# Reading an antibody interface with a putative gamma-glutamylcyclotransferase

Target sequence: MRGPSGNSRPCSVAGDDLLFVYGTLMRGFRLHALLEGRATYLTEATTPGLLFDLGSYPAALKSATGKIRGEVYRLADPGLWRALDSAEGSQYHREQAGIEQASGGRVGAYVYWYVGPLDGAVPIPGGDYRAHAPVRSIHHR

Starting antibody Fv: VH: EVQLQQSGAELVRAGSSVKMSCKASGYTFTYSQINWVKQRPGQGLEWIGYIQALIDYTKYNEKFKGKTTLTVDKSSSTAYMQLRSLTSEDSAVYFCARAAGLSPRRSKFYWGQGTTLTVSS VL: DIQMTQTTSSLSASLGDRVTISCRASQDISKRLNWYQQKPDGTVSLLIYYADSLQSGVPSRFSGSGSGTDYSLTISNLEQEDIATYFCQQDDSTPFTFGGGTKLEIK

This is the structural model for those sequences.
């Protein structure tokens, strides 16, 4: 049985071409266009961590506590990593984490973890960015 | 206004270790990213690394890995930098600087007053 | 690593002058460029962040400009208190790196 599909690395059964997104890259949010045509939505998922609202975008901090809800994508274009790294900047660190898929099973996927300051940040205790701003999710699109 | 108060000057013997402090006030400490910078006499500034206080995440300049350890004490709102195996090359002024973000792509730094370290042979 | 170059290491000017200090990055840093002032007593303070945004409390005679790889700090109407060394710094990617500094002196 083959691992990730398409132009994914054949030896990447640990999800080297998988991306977990939890904020503005999700379907219906303003930065999702960066993934369109270059990545395939796979499933909803969760990963351990703490989620904060920084005003117009979220910050996920790697932690054994908490739970963050999001979406898993498979990237078809390895060059997309460079574009995403540039868009996220130095306040985010890309690292694999264990992801619990809603479709079942656990995979490794890359997450953009926030490592910058949290001035003015508002905690999102449920870890669900989509639910956090239901009335105002449009201005995140 | 953010204030960072650094510990006093140190005179230490080569081969030993030193731990200097950076106490923050005016903001919630656990929300801070505290950076450390080295300045040798007549030399430029070198970034050593940072620590994100909420999750203890550290990032080091590869040049300083093995030489330095960054830690925080959340209860006292204090960041620490330990330097080990001191040599004369470690004699410098060391600054802490708090990164503050207006957005994730734009940061600005507020500096402490510096700690002078002199390493004697 | 991103190299930051300030080709002018020292600069002499008269009170009231307009001076410009240049800084070049080895690659595009998308305006993630800060300017710092280090006074003779060693005190370091932020002047400009994100290439051209003036820090609160900094006199309006300081201004920043640039994009891509080329950036400048301008001081108009130079005053005695402006005697200092000026550093640029990129925060686009780690390791964060600084220019070598430009020492400003009054003739």
């Amino acid at each position: 049985m083959r691992g990730p599909s398409g132009n994914s690395r054949p030896c990447s059964v640990a999800g080297d071409d998988l991306l977990f997104v939890y904020g503005t890259l999700m379907r219906g949010f303003r930065l999702h266009a960066l993934l369109e045509g270059r990545a395939t939505y796979l499933t909803e998922a969760t990963t351990p961590g703490l989620l904060f609202d920084l005003g117009s975008y979220p910050a996920a901090l790697k932690s054994a506590t908490g739970k963050i809800r999001g979406e898993v994508y498979r990237l078809a274009d390895p060059g997309l990593w460079r574009a995403l790294d540039s868009a996220e900047g130095s306040q985010y660190h890309r690292e694999q984490a264990g992801i619990e898929q809603a479709s079942g099973g656990r995979v490794g996927a890359y997450v953009y973890w926030y490592v910058g300051p949290l001035d003015g940040a508002v905690p999102i205790p449920g870890g669900d960015y989509r639910a956090h701003a239901p009335v105002r999710s449009i201005h995140h699109r | 206004e953010v204030q960072l108060q650094q510990s006093g000057a140190e005179l230490v013997r080569a081969g030993s270790s030193v731990k200097m402090s950076c106490k923050a006030s005016g903001y919630t400490f656990t929300y801070s990213q505290i950076n450390w910078v080295k300045q040798r006499p007549g030399q430029g500034l070198e970034w050593i690394g940072y620590i994100q206080a909420l999750i203890d995440y550290t990032k080091y300049n590869e040049k300083f890995k093995g030489k330095t350890t960054l830690t925080v004490d959340k209860s006292s709102s204090t960041a620490y930098m330990q330097l080990r195996s001191l040599t004369s090359e470690d004699s410098a002024v060391y600054f802490c600087a708090r990164a503050a973000g207006l957005s994730p792509r734009r940061s600005k730094f507020y500096w402490g007053q510096g700690t002078t370290l002199t390493v004697s042979s | 690593d991103i190299q930051m170059t300030q080709t002018t290491s020292s600069l002499s000017a008269s009170l009231g002058d307009r001076v410009t200090i240049s800084c070049r990055a080895s690659q595009d840093i998308s305006k993630r460029l800060n300017w710092y002032q280090q006074k003779p007593d060693g005190t370091v303070s932020l002047l400009i962040y994100y290439a051209d945004s003036l820090q609160s409390g900094v006199p309006s005679r300081f201004s920043g400009s640039g994009s891509g790889t080329d950036y400048s700090l301008t001081i108009s109407n130079l005053e005695q208190e402006d005697i200092a060394t000026y550093f640029c710094q990129q925060d686009d990617s780690t390791p964060f790196t600084f220019g070598g500094g430009t020492k400003l002196e009054i003739k």

The target is a putative gamma-glutamylcyclotransferase from the bacterial candidate phyla. In the starting model, the heavy chain lies along a target loop running from Val115 to Asp119 and covers a hydrophobic patch formed by target Phe52, Leu61 and Leu118. Heavy Arg98 makes a salt bridge with target Asp119, while CDR-H3 and CDR-L3 meet a more polar region at target Ser90 and Gln91.

The structures and every effect on binding described here are computed predictions, with nothing measured. Residues are numbered sequentially along each chain, and those marked heavy or light belong to the antibody. Each trial is compared with the parent sequence, meaning the best design up to that point.

## Tyrosines of the heavy chain

Q: Trial 1 is heavy Y31W + light R32Y. Heavy Tyr31 rests against target Phe52 and Leu118, sharing a backbone hydrogen bond with the latter, while light Arg32 grazes target Ser86 and Gly89. What do the new rings do?

A: The modelled interaction gets much weaker. The antibody cannot be placed reliably, so there are no new contacts to read and neither mutation can be singled out.

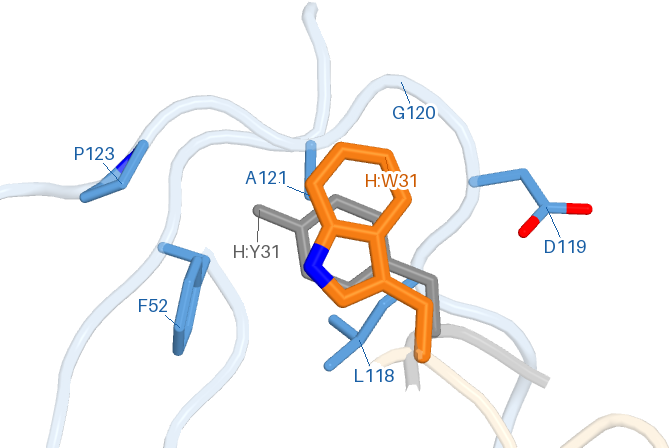
Heavy Y31W, with the old side chain in gray, the new one in orange, and target residues including Phe52 and Leu118 in blue. Each close-up shows one of several predicted models, with close polar atoms joined by dashes; some don't hold up in repeat predictions, and the text doesn't count them.

Q: Heavy Tyr50 touches target Val115, and heavy Ser107 hydrogen-bonds to target Gln91. How does trial 2, heavy Y50S + S107N, fare?

A: It is predicted to be neutral, and the parent sequence stays. Heavy Ser50 makes no lasting contact, but heavy Asn107 keeps the bond to target Gln91 and also packs against it, while heavy Leu102 gains contact with target Leu118. Either the tyrosine contributes little or these gains offset its loss.

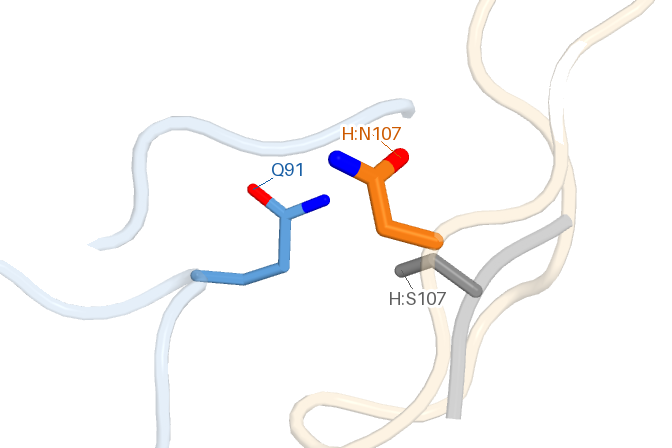
Heavy S107N beside target Gln91.

Q: Trial 3, heavy Y31E + Y57F, puts an acid where heavy Tyr31 meets the hydrophobic patch and removes the hydroxyl from heavy Tyr57, which lies against target His93 and Val115. What follows?

A: The pair is predicted to be deleterious, and no dependable pose emerges. A carboxylate is plausibly a poor partner for target Phe52 and Leu118, though its effect is not isolated.

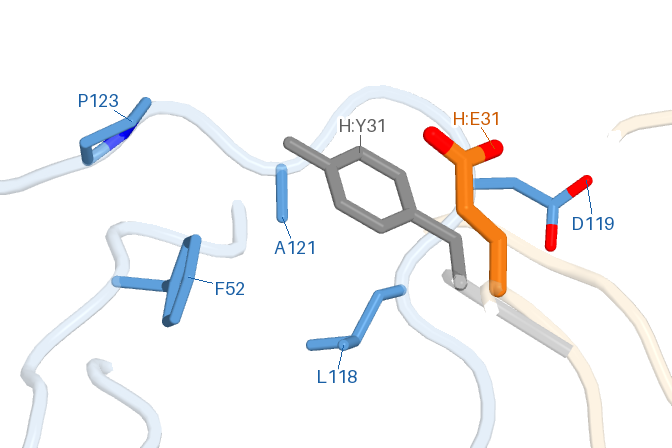
Heavy Y31E near target Phe52, Leu118 and Asp119.

Q: Heavy Tyr27 contacts target Asp119, and heavy Tyr57 covers target His93 and Val115. What happens in trial 4, heavy Y27H + Y57R?

A: The modelled interaction weakens sharply, leaving the pose uncertain. A flexible, charged arginine may substitute badly for a flat ring against valine, but the histidine could also contribute.

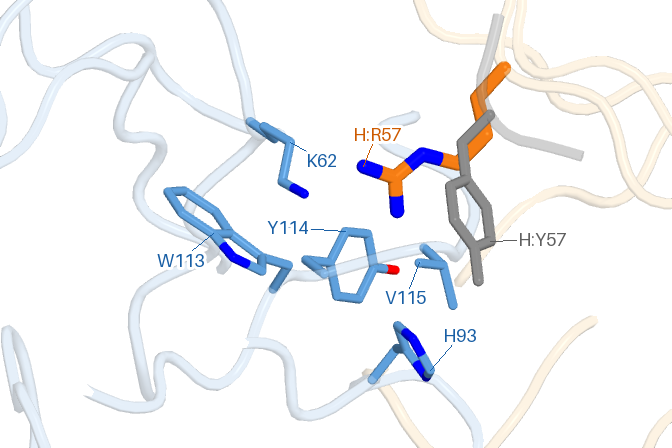
Heavy Y57R with target Lys62, His93 and Val115.

## Around target Phe52 and Leu61

Q: Trial 5 is heavy Y27L + L54M. Heavy Tyr27 sits by target Asp119, and heavy Leu54 nestles among target Phe52, Leu61 and Leu118. Which way does this go?

A: The modelled interaction gets stronger, and both mutations enter the parent sequence. Heavy Met54 keeps the same hydrophobic partners, heavy Leu27 has no stable contact, and heavy Pro104 leaves target Tyr57. Flexible methionine may fit the patch more comfortably, but the contacts alone do not explain the gain.

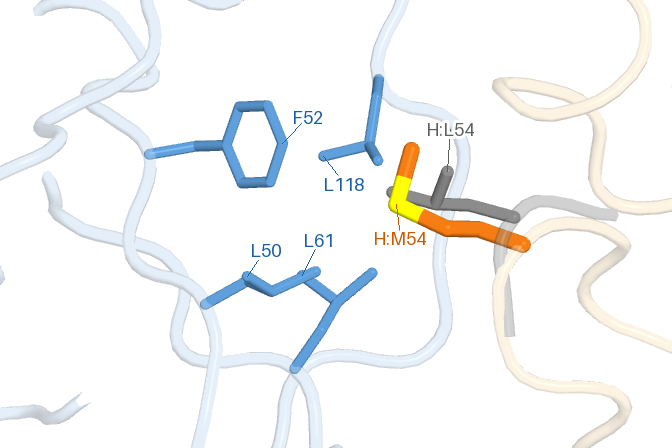
Heavy L54M among target Leu50, Phe52, Leu61 and Leu118.

Q: Heavy Ile55 leans on target Leu61, while heavy Gly101 just reaches target Tyr114 and Pro117. What should we expect from trial 6, heavy I55N + G101E?

A: It is predicted to be strongly deleterious, with no trustworthy pose. Asparagine may be too polar beside the target leucine, and glutamate adds bulk and charge where there may be little room.

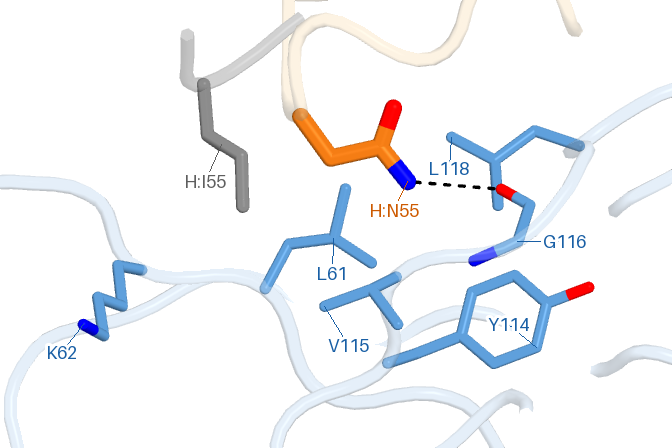
Heavy I55N near target Leu61, Lys62 and Val115.

Q: Trial 7, heavy Y31L + I55E, replaces the tyrosine on target Phe52 and Leu118 and the isoleucine on target Leu61. How does the interface respond?

A: The modelled interaction is far weaker, and the antibody's placement is again unresolved. Burying an acid against leucine is a likely cost, possibly compounded by losing the aromatic ring.

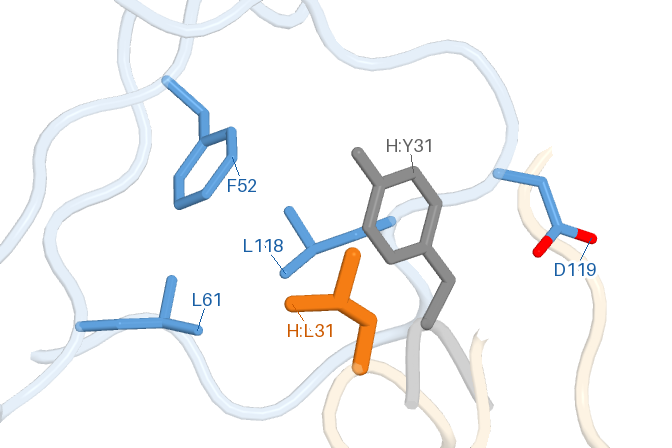
Heavy Y31L with target Phe52, Leu61 and Leu118.

Q: Heavy Tyr31 spans target Phe52 and Leu118, whereas heavy Ala100 only brushes target Pro117 and Asp119. What comes of enlarging both in trial 8, heavy Y31W + A100W?

A: The change is predicted to be deleterious. Both tryptophans touch target Asp119, and heavy Gln33 and Pro104 gain hydrogen bonds to target Gln91. Heavy Trp31 retains its packing and backbone bond with target Leu118 but gives up target Phe52, a loss that may outweigh the additions.

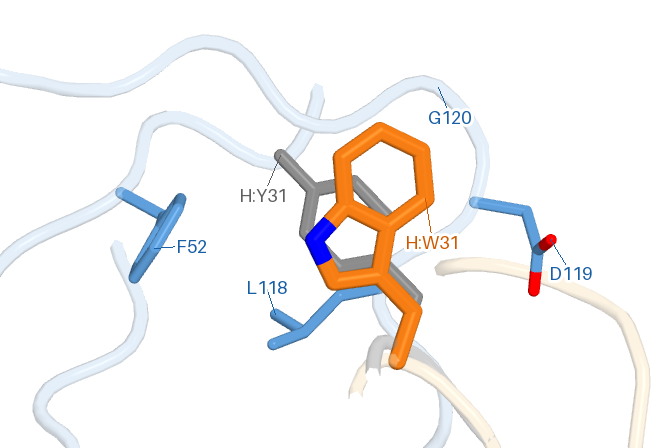
Heavy Y31W beside target Phe52, Leu118 and Asp119.

Q: Trial 9 is heavy I55Y + light T94N. Heavy Ile55 contacts target Leu61, and light Thr94 has no regular partner. What is the effect?

A: The modelled interaction gets much weaker. Heavy Tyr55 reaches target Leu61, Lys62 and Val115 and hydrogen-bonds to the backbone of target Tyr114, while light Asn94 skims target Ser90. However, heavy Met54 loses target Phe52, suggesting that the bulky ring makes its contacts at its neighbor's expense.

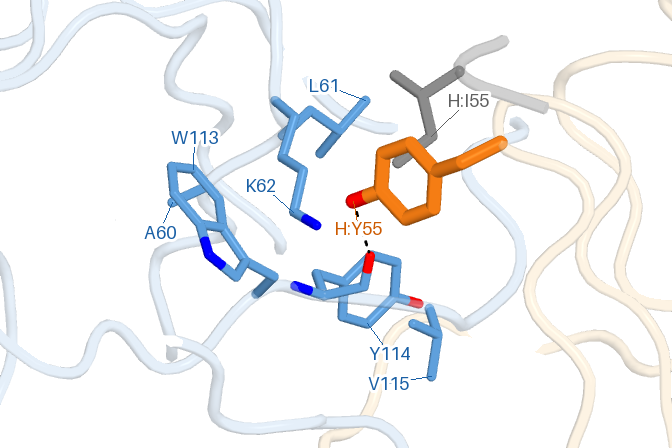
Heavy I55Y among target Leu61, Lys62, Tyr114 and Val115.

## CDR-H3 and the light chain

Q: Heavy Ser107 hydrogen-bonds to target Gln91, and light Asp92 lightly touches target Ser90. What does trial 10, heavy S107M + light D92K, bring?

A: It is predicted to be beneficial and becomes the parent sequence. Heavy Met107 packs against target Gln91, which now hydrogen-bonds to heavy Gln33, and heavy Tyr31 adds contact with target Asp119. Light Lys92 only grazes target Ser86, Gly89 and Ser90. The new packing, the charge reversal or both could be responsible.

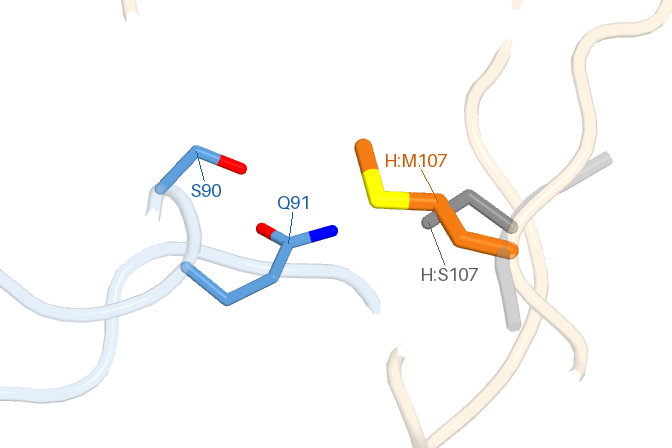
Heavy S107M next to target Ser90 and Gln91.

Q: Heavy Tyr57 now hydrogen-bonds to target His93 as well as packing there. Heavy Leu102 lies against target Leu54, Leu118, Gly120 and Ala121, its backbone bonded to target Tyr57. What about trial 11, heavy Y57F + L102Y?

A: The modelled interaction gets weaker. Heavy Phe57 preserves the packing without the hydrogen bond, and heavy Tyr102 retains only a faint contact with target Leu54. The recent gains at heavy Tyr31 and Gln33 also disappear. Tyrosine probably fits the leucine's niche poorly, though the missing bond may matter too.

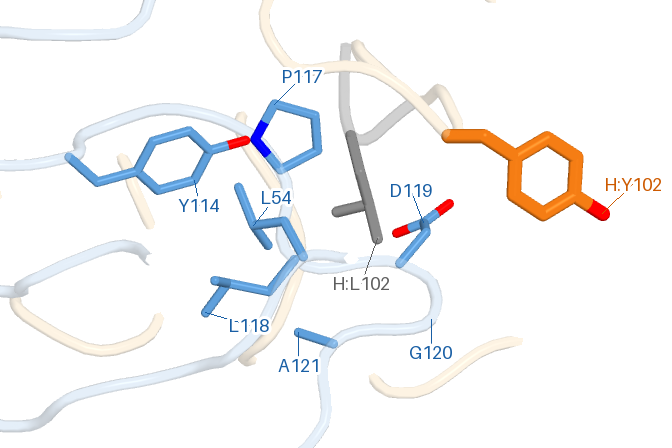
Heavy L102Y near target Leu54, Leu118, Gly120 and Ala121.

Q: Trial 12, heavy L102E + M107S, puts an acid into that same leucine's niche and restores serine where methionine meets target Gln91. Where does that leave us?

A: The combination is predicted to be deleterious. Heavy Glu102 holds no steady contact, and heavy Ser107 scarcely reaches target Gln91. Heavy Pro104 picks up target Leu54 and Tyr57, apparently too little to replace the lost packing.

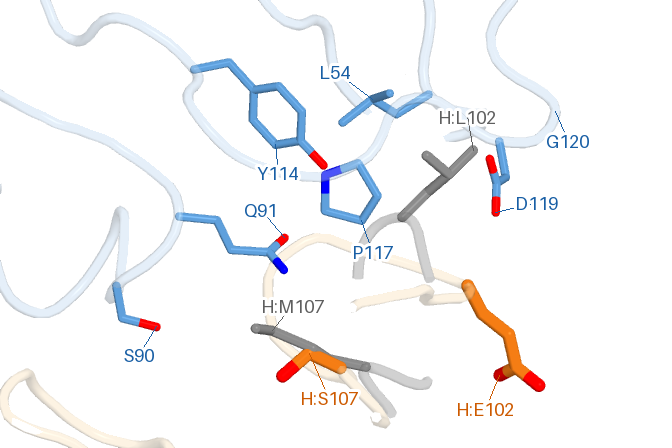
Heavy L102E + M107S with target Leu54, Gln91 and Gly120.

Q: Light Ser53 has no consistent target contact, while light Asp91 bonds through its backbone to target Ser90. How does trial 13, light S53N + D91K, turn out?

A: The modelled interaction strengthens, so both mutations join the parent sequence. Light Asn53 remains uninvolved, and light Lys91 only brushes target Ser90. Heavy Gln33 trades its bond to target Gln91 for packing against target Pro117, and the backbone of heavy Gly101 bonds to that glutamine instead. The benefit may therefore be indirect, through a resettling of the heavy-chain loops.

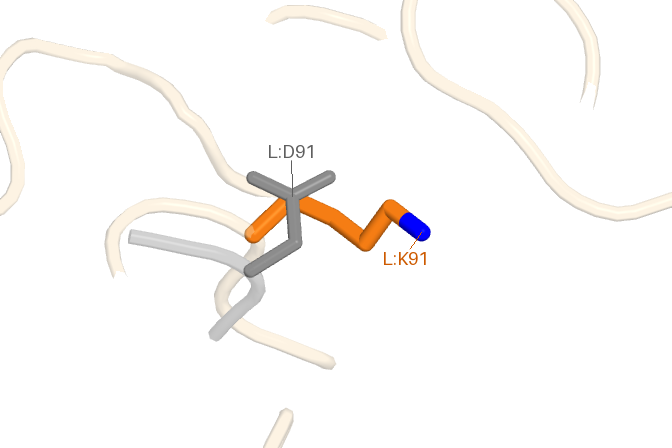
Light D91K, with no target residue close enough to be drawn.

## The target loop around Leu118

Q: Heavy Tyr31 currently touches target Phe52, Leu118 and Asp119, and heavy Met107 rests on target Gln91. What do smaller, branched side chains do in trial 14, heavy Y31V + M107T?

A: They are predicted to be strongly deleterious, and the pose shifts. Heavy Val31 keeps only its packing and backbone bond with target Leu118, while heavy Thr107 hardly reaches target Gln91 and Pro117. Heavy Ala99, Gly101 and Leu102 also lose contacts, suggesting that the larger side chains help seat the whole interface.

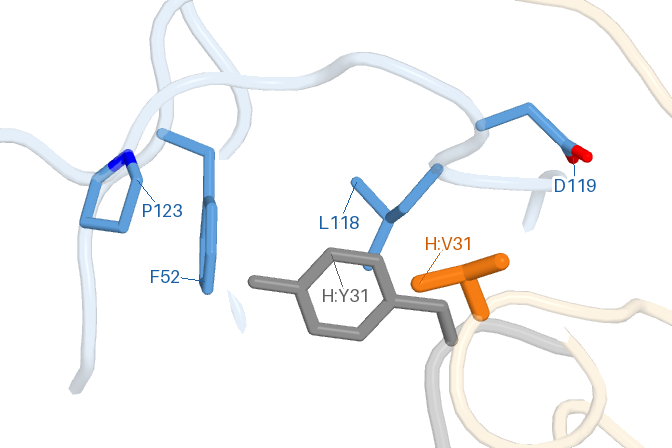
Heavy Y31V beside target Phe52, Leu118 and Asp119.

Q: Heavy Gln52 touches target Val115 and hydrogen-bonds to the backbone of target Gly116, while heavy Leu102 sits against target Leu54 and Leu118. What results from trial 15, heavy Q52L + L102A?

A: The modelled interaction becomes much weaker, with no reliable pose to inspect. Leucine cannot supply glutamine's side-chain hydrogen bond, and alanine offers little packing surface, so either mutation could account for the loss.

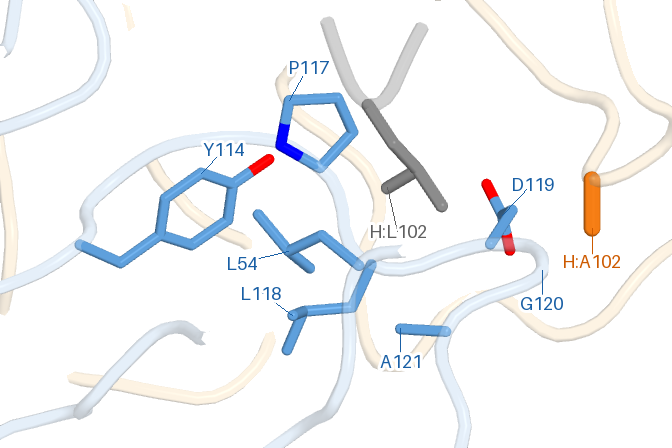
Heavy L102A, laid onto the parent sequence's pose, near target Leu54, Leu118 and Ala121.

## The interface as a whole

The best design comes from trial 13 and carries heavy Y27L + L54M + S107M with light S53N + D91K + D92K. Its interface is confidently predicted, and its modelled interaction is much stronger than the starting design's.

Final sequence: VH: EVQLQQSGAELVRAGSSVKMSCKASGLTFTYSQINWVKQRPGQGLEWIGYIQAMIDYTKYNEKFKGKTTLTVDKSSSTAYMQLRSLTSEDSAVYFCARAAGLSPRRMKFYWGQGTTLTVSS VL: DIQMTQTTSSLSASLGDRVTISCRASQDISKRLNWYQQKPDGTVSLLIYYADNLQSGVPSRFSGSGSGTDYSLTISNLEQEDIATYFCQQKKSTPFTFGGGTKLEIK

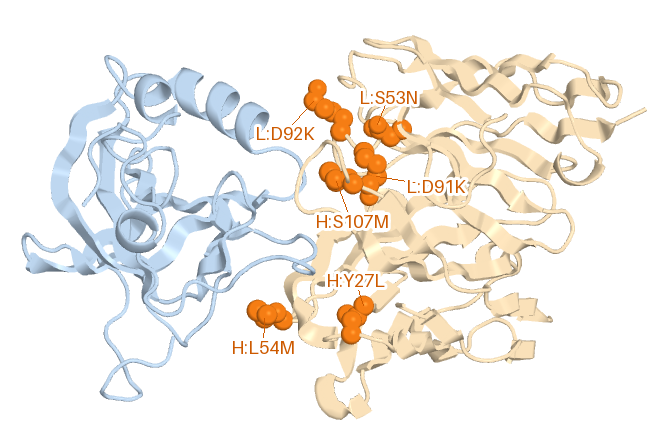
The final complex, with the target pale blue, the antibody pale orange and side chains that differ from the start as orange spheres.

What does this target want from a binder? The predictions favor well-fitted hydrophobic cover for target Phe52, Leu61 and Leu118, supplied by heavy Tyr31, Met54 and Ile55, with heavy Leu102 bridging target Leu54 and Leu118. They also favor keeping heavy Gln33 and Gln52 bonded to the target loop's backbone, heavy Tyr57 against target His93, and heavy Arg98 paired with target Asp119, although heavy positions 33 and 98 are never varied. Near target Ser90 and Gln91, the favored combination is methionine at heavy 107 with lysines replacing aspartates at light 91 and 92.

The predictions argue against acids at heavy 31, 55 and 102, and against enlarging or shrinking those side chains. Because every mutation comes paired with another, these individual preferences remain inferences. Still, each readable model that gives up packing against target Phe52 fares worse, even when it adds contacts elsewhere.